User: A phenylalanine sits on a helix of the A-type ATP synthase subunit F, beside strands rich in isoleucine and valine. How does this minibinder meet it?

Target: MRVALVADFDTAIGFKLAGLKEVYAVTDGRQAEEVINKLTKNAEIGIIIITESLANQIRQYIKEKLYERLIPIIVEIPDKKWAPTAMEFIKDIVKRTIGIELLIG

Starting binder: GNIAIPVVIAALNRKPKIGVHVMILYKKKGDGWVPIYAKVFAAENVSPDELVKQMRKNAKEFEKKGGKEFKKEAKEFKKQVEIIAEVLQ

Predicted complex (target, then binder):
């Protein structure tokens, strides 16, 4: 089982430097959909990490195309557009994505 | 102010049974934030207790690697881990 990341360029570079092999830098939701479509055809990809801002741009796509699938599991992370104070206020927010509970600490 | 933001994320999926933990340290770059440290754990058939054990291990490893320079961030990682652990257990 492998993990892929779909994110903006700066976030993608950070995770690539941290050793993640499947890293995809995209500029908008359209590109994110294209990458995710390809990733879902690879059964070895069990988890897709995506920045929250990109996930919001493709929320309908996620619901319509990924909701019924057992894999990949979509894990949303905060991205660079959040102010530090806003991140502190949302750290207790639980997000649900495709049959999982997401806890942001 | 804060020049770095530690974030801990955990997810447990039921079908298939998969646990995920992400640990990220963001640093300000220009008008935005970039990860300068990240750790990902993912495994099939992971119990809540095993996921919590991995989260605690990763926070402790960061504390050792970060030394004095990131002492506040290490403490915050540990705090977030325990908040999430209370929810998972």
């Amino acid at each position: 089982m492998r993990v892929a990341l779909v994110a903006d360029f700066d976030t993608a570079i950070g995770f690539k430097l941290a050793g993640l092999k499947e890293v995809y830098a995209v500029t908008d939701g359209r590109q994110a959909e294209e990458v995710i479509n390809k990733l879902t055809k690879n059964a070895e990809i069990g988890i897709i990490i995506i920045t929250e801002s990109l996930a919001n741009q493709i929320r309908q796509y996620i619901k319509e195309k990924l909701y019924e699938r057992l894999i990949p599991i979509i894990v949303e992370i905060p991205d660079k557009k959040w102010a530090p104070t806003a991140m502190e206020f949302i750290k207790d927010i639980v997000k649900r994505t495709i049959g999982i509970e997401l806890l942001i600490g | 102010g804060n020049i770095a933001i530690p974030v801990v994320i955990a997810a447990l999926n039921r079908k298939p049974k998969i646990g995920v933990h992400v640990m990220i340290l963001y640093k300000k770059k220009g008008d935005g934030w970039v990860p300068i440290y990240a750790k990902v754990f993912a495994a099939e058939n992971v119990s809540p207790d095993e996921l919590v054990k991995q989260m605690r291990k990763n926070a402790k490893e960061f504390e050792k690697k970060g030394g004095k320079e990131f002492k506040k961030e290490a403490k915050e990682f540990k705090k977030q881990v325990e908040i999430i652990a209370e929810v998972l257990q």

Advisor: That is the target's F15, and the binder's second and third strands lie against it. Every structure and binding effect described here is a computed prediction rather than a measurement.

User: What happens with I18->F and I84->A in the binder?

Advisor: I18, on strand 2, touches target M1, I47 and I73; I84, on helix 2, touches target L103 and G105. Predicted affinity falls sharply, and no reliable pose emerges. The ring may crowd its site, or alanine may leave a gap.

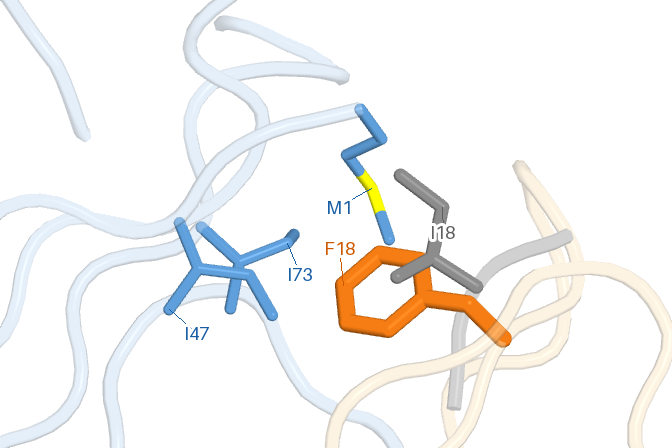
I18->F beside target M1, I47 and I73, with the old side chain gray, the new one orange and target residues blue. Here and below, any dashes link polar atoms that lie close in one sampled model; the text counts only contacts that most of the models share.

User: And V8->P, I18->L and W33->Y?

Advisor: V8 shares a backbone hydrogen bond with target G105, I18 sits as before, and W33 rests on target K80 and P84. The modelled interface deteriorates badly, leaving the pose uncertain. Proline lacks an amide hydrogen and could disrupt strand 1, though the edits are not separated.

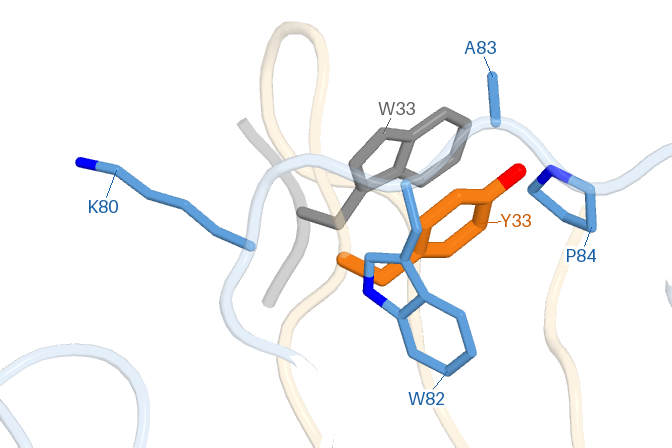
W33->Y near target K80, W82, A83 and P84.

User: How about R14->I, I24->R and Q80->S?

Advisor: Loop residue R14 grazes target G99, I24 contacts target F15 and I77, and Q80 meets target G105. The predicted effect is strongly negative, with no dependable pose. Arginine among hydrophobic side chains is a plausible cause.

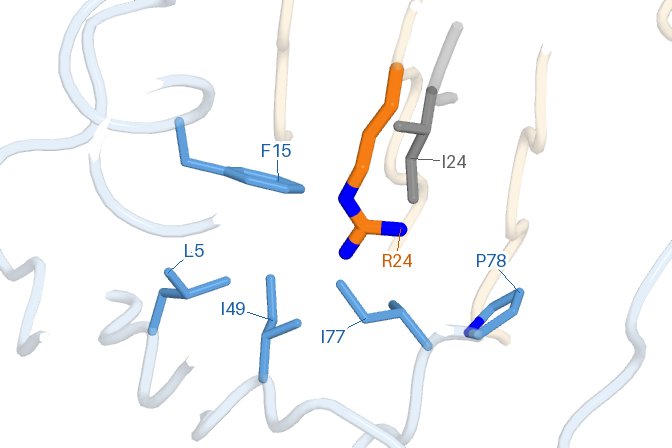
I24->R, laid onto the earlier pose, near target F15, I49 and I77.

User: What about I9->L with I84->L?

Advisor: I9, on strand 1, touches target I77, L102 and I104, while I84 touches target L103 and G105. Predicted affinity falls steeply, and the binder cannot be placed with confidence. Shape may matter, since leucine lacks the beta branching that suits strands.

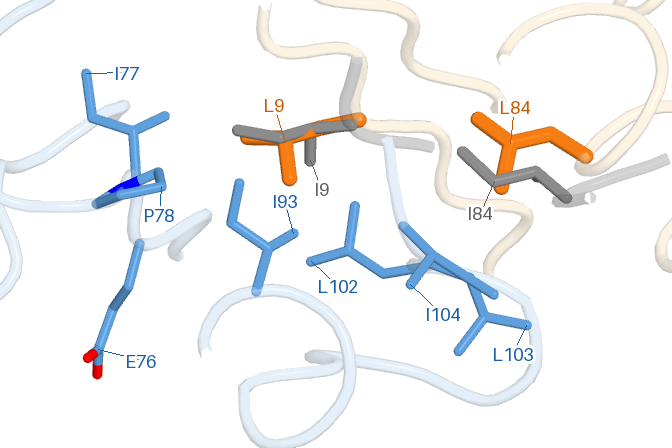
I9->L and I84->L with target I77, L102, L103 and I104.

User: What do A11->K and P16->V do?

Advisor: A11 brushes target I100, E101 and L102; loop residue P16 lies on target L70 and I71. Predicted affinity rises, and this becomes the working design. K11 hydrogen-bonds to the target's I74 backbone, and V16 touches target L70 and I73. The pose shifts: the binder's A10 loses its backbone bond to target L103, while its Q80 and I84 reach target I93 and its V87 reaches target T97. Either edit could drive this rearrangement.

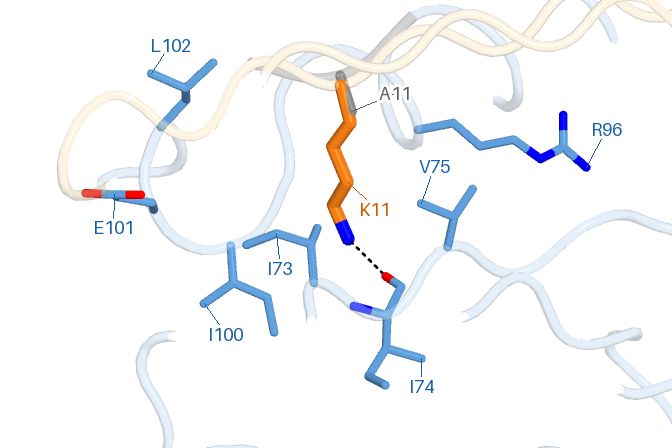
A11->K near target I73, I74, V75 and R96.

User: From there, I9->E and W33->N?

Advisor: I9 now contacts target I77 and R96, and W33 target K80 and K81. The predicted effect is heavily negative, and no credible pose remains. Burying glutamate beside I77 may cost more than pairing with R96 could repay.

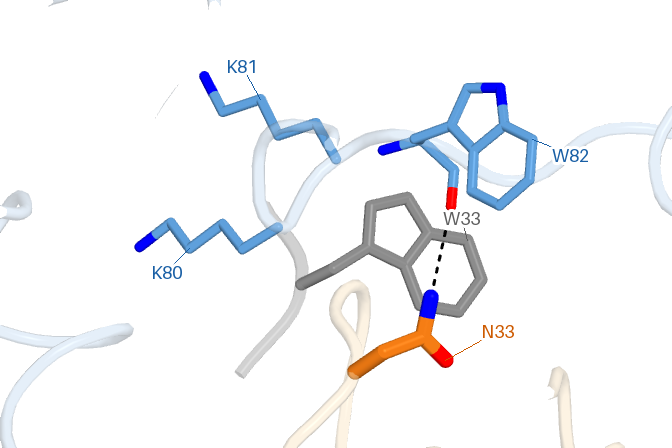
W33->N beside target K80, K81 and W82.

User: And K15->M with Q80->M?

Advisor: The binder's K15 has no steady partner, while Q80 lies against target F89 and I93. Predicted affinity falls. Neither methionine holds a contact, and the binder's V87 loses target T97, suggesting that helix 2 sits less snugly.

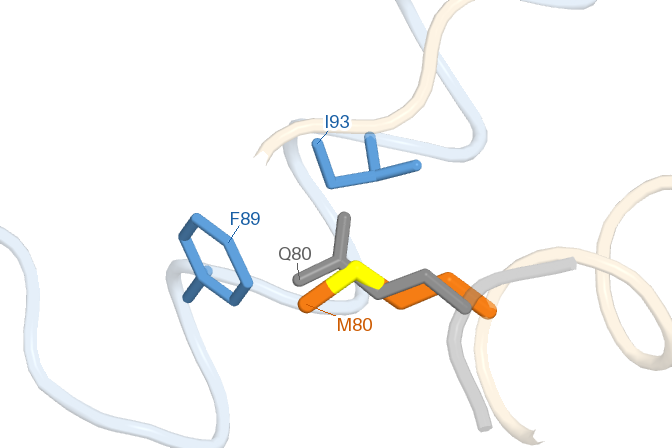
Q80->M with target F89 and I93.

User: What about V16->D, D31->N and V81->A?

Advisor: V16 touches target L70 and I73, D31 skims target K81, and V81 has no regular contact. The modelled interface deteriorates severely, without a trustworthy pose. Aspartate against a hydrophobic patch is the likeliest explanation.

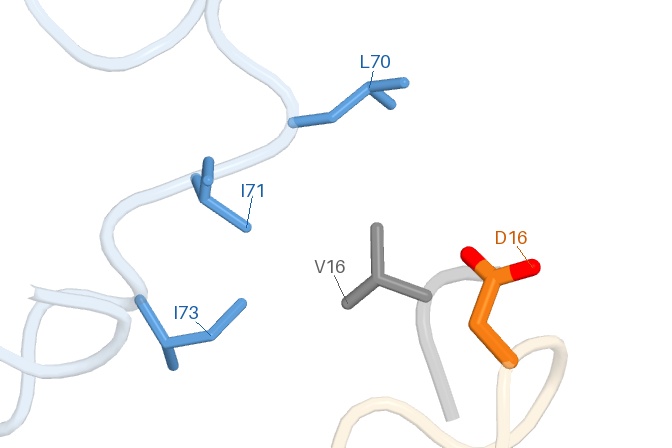
V16->D, laid onto the earlier pose, by target L70, I71 and I73.

User: How do N13->H, K15->N and V87->S fare?

Advisor: N13 meets target I73, K15 lacks a partner, and V87 rests on target T97 and I98. Predicted affinity falls a long way. H13 keeps I73, but N15 and S87 hold nothing. The pose shifts and helix 2 loses target I93 despite new contacts elsewhere, perhaps because serine cannot anchor that helix.

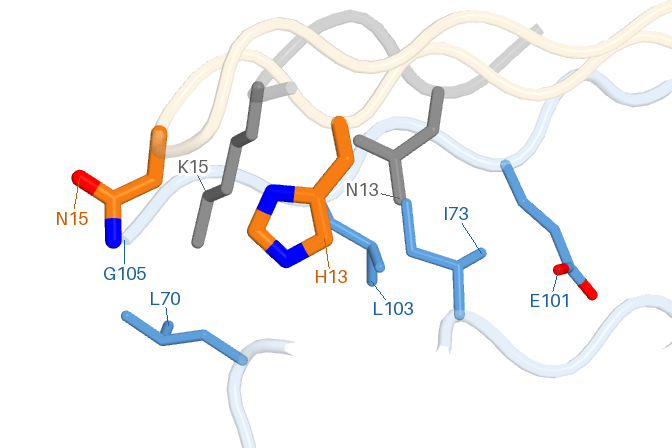
N13->H and K15->N near target L70, I73 and E101.

User: And D31->E with A42->S?

Advisor: D31 grazes target K81, and A42, on strand 3, touches target M1. Predicted affinity is essentially unchanged, so neither edit is kept. E31 still grazes K81, and S42 brushes target M1, V3 and I47. The binder's R14 gains a salt bridge to target E101, with no evident benefit.

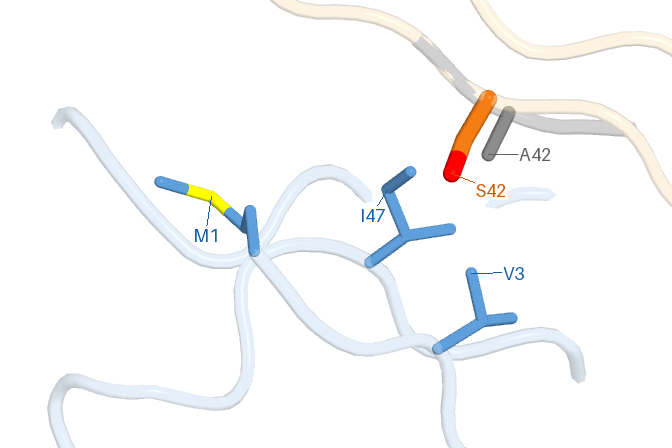
A42->S beside target M1, V3 and I47.

User: What follows from Y26->M and E76->K?

Advisor: Y26 lies on target P78 and hydrogen-bonds to its backbone; the binder's E76 touches target F89. A large negative effect is predicted, with the pose unresolved. Methionine offers neither ring nor hydroxyl, though the charge reversal may contribute.

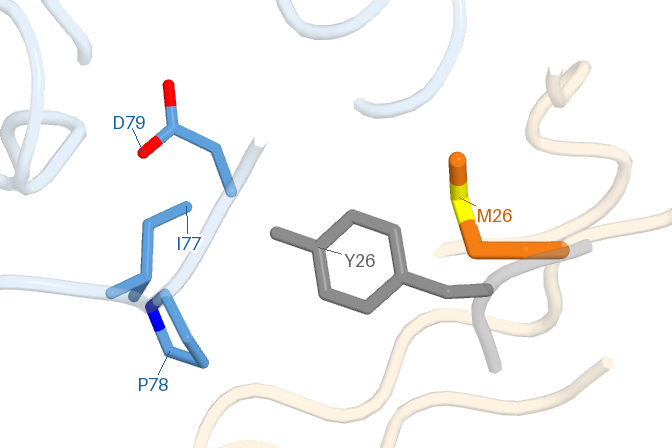
Y26->M, laid onto the earlier pose, near target I77, P78 and D79.

User: And Y26->D with V87->A?

Advisor: Y26 holds target P78, and V87 touches target T97 and I98. The modelled interface deteriorates greatly. D26 trades P78 for a salt bridge to target K80, A87 keeps only I98, and the binder's V34 and P35 lose target D10 and T11. The salt bridge apparently cannot offset the lost packing.

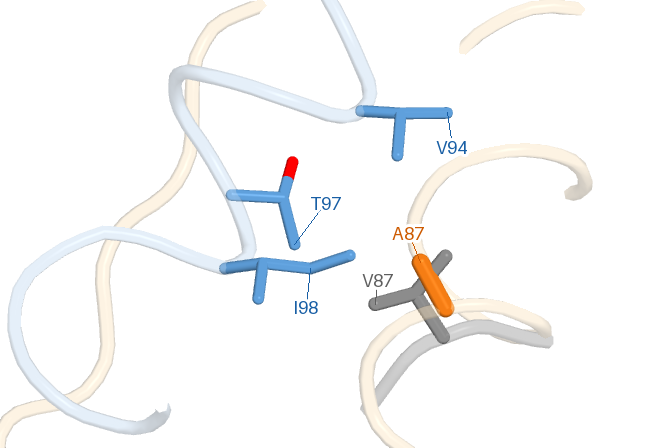
V87->A with target V94, T97 and I98.

User: What about A10->G and V16->E?

Advisor: A10 lightly touches target R96 and T97, and V16 sits on target L70 and I73. Predicted affinity falls drastically, and no pose is convincing. An acid may again clash with that hydrophobic patch, and glycine could loosen strand 1.

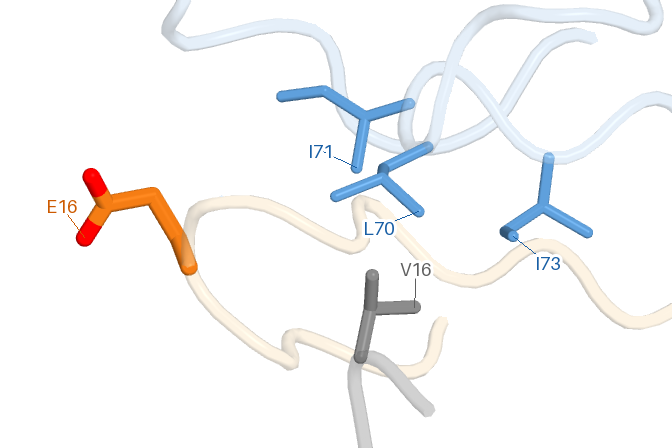
V16->E, laid onto the earlier pose, beside target L70, I71 and I73.

User: And A10->G with V22->A and I83->V?

Advisor: A10 brushes target R96 and T97, V22 contacts target F15, and I83 skims target I90, I93 and V94. The predicted effect is very negative. G10 gains a backbone hydrogen bond to target T97, but A22 loses F15, and V83 only grazes I93. Smaller side chains probably leave the interface underfilled.

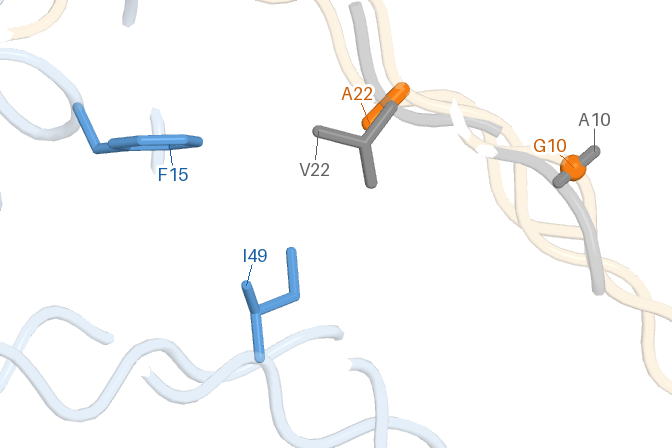
A10->G and V22->A, with target F15 and I49.

User: How about V16->A and E44->I?

Advisor: V16 touches target L70 and I73, and E44 target M1. The modelled interface holds roughly level, and the working design stays. A16 keeps L70, I44 keeps M1, and the binder's W33 gains a hydrogen bond to the target's W82 backbone. Position 16 seems to tolerate a smaller nonpolar residue.

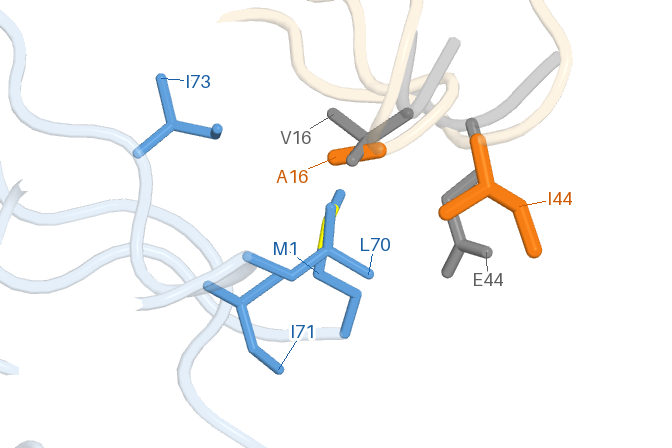
V16->A and E44->I near target M1, L70, I71 and I73.

User: What do L12->Y and V22->I bring?

Advisor: L12 has no stable contact, and V22 lies on target F15. The predicted effect is positive, so both enter the working design. I22 reaches target I49 as well as F15, and Y12 grazes target I100. The binder's K11 gains target G99, while its W33 loses its packing on target K80. Better filling beside F15 would fit the earlier alanine result, though neither edit is isolated.

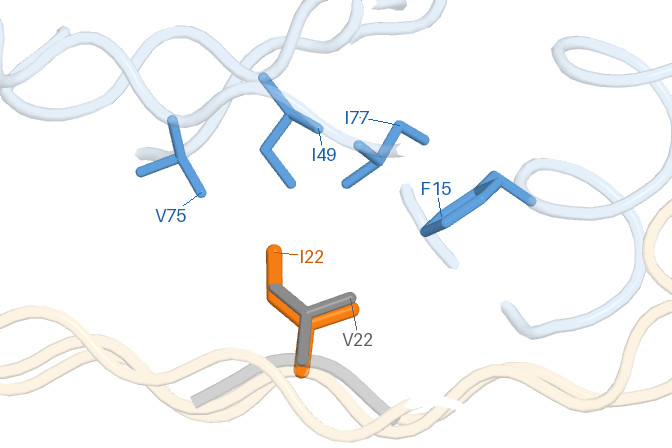
V22->I among target F15, I49, V75 and I77.

User: And I9->V, W33->Y and P35->I?

Advisor: I9 contacts target I77 and R96, W33 now just brushes target K80, K81 and W82, and P35 touches target T11. The modelled interface improves, and all are carried forward. V9 keeps its partners, Y33 rests on K80, and I35 spans target T11, G14 and F15, although the binder's K11 and V34 lose target G99 and D10. Wider coverage of F15's helix may explain the gain. Tyrosine at 33 is evidently tolerable here, so its earlier showing may reflect the accompanying edits.

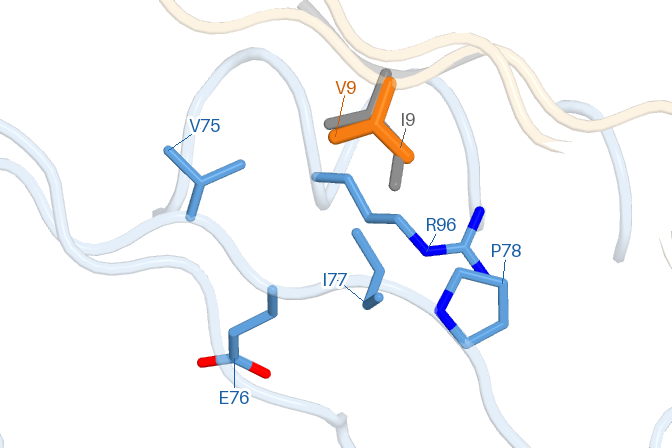
I9->V near target V75, I77, P78 and R96.

User: Which design is best overall?

Advisor: That last one, with a confidently modelled interface and predicted affinity far above the start. It carries I9->V, A11->K, L12->Y, P16->V, V22->I, W33->Y and P35->I.

Final binder: GNIAIPVVVAKYNRKVKIGVHIMILYKKKGDGYVIIYAKVFAAENVSPDELVKQMRKNAKEFEKKGGKEFKKEAKEFKKQVEIIAEVLQ

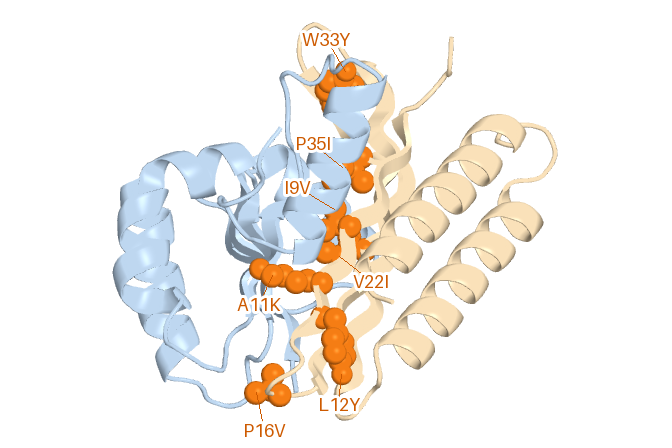
The final complex, with the target pale blue, the binder pale orange and side chains that differ from the start as orange spheres.

User: So what does this target want?

Advisor: The predictions favor a broad hydrophobic face, although the edits come in groups, so individual preferences are inferred. Binder I22, I24, I35, A38 and V40 surround target F15, while binder I18 and V20 cover target I47, with valine or isoleucine at 9 against target I77. They also favor lysine at 11 reaching the target's I74 backbone, tyrosine at 26 on target P78, an aromatic at 33 and a small nonpolar residue at 16 beside target L70. On helix 2, binder Q80, I83, I84 and V87 cover the target helix from F89 to I98.

The predictions disfavor charges at binder positions 9, 16 and 24, shrinking 22 or 87, replacing I18 or Y26, and proline or glycine at 8 and 10, respectively. New salt bridges at the rim show no sign of substituting for close hydrophobic packing.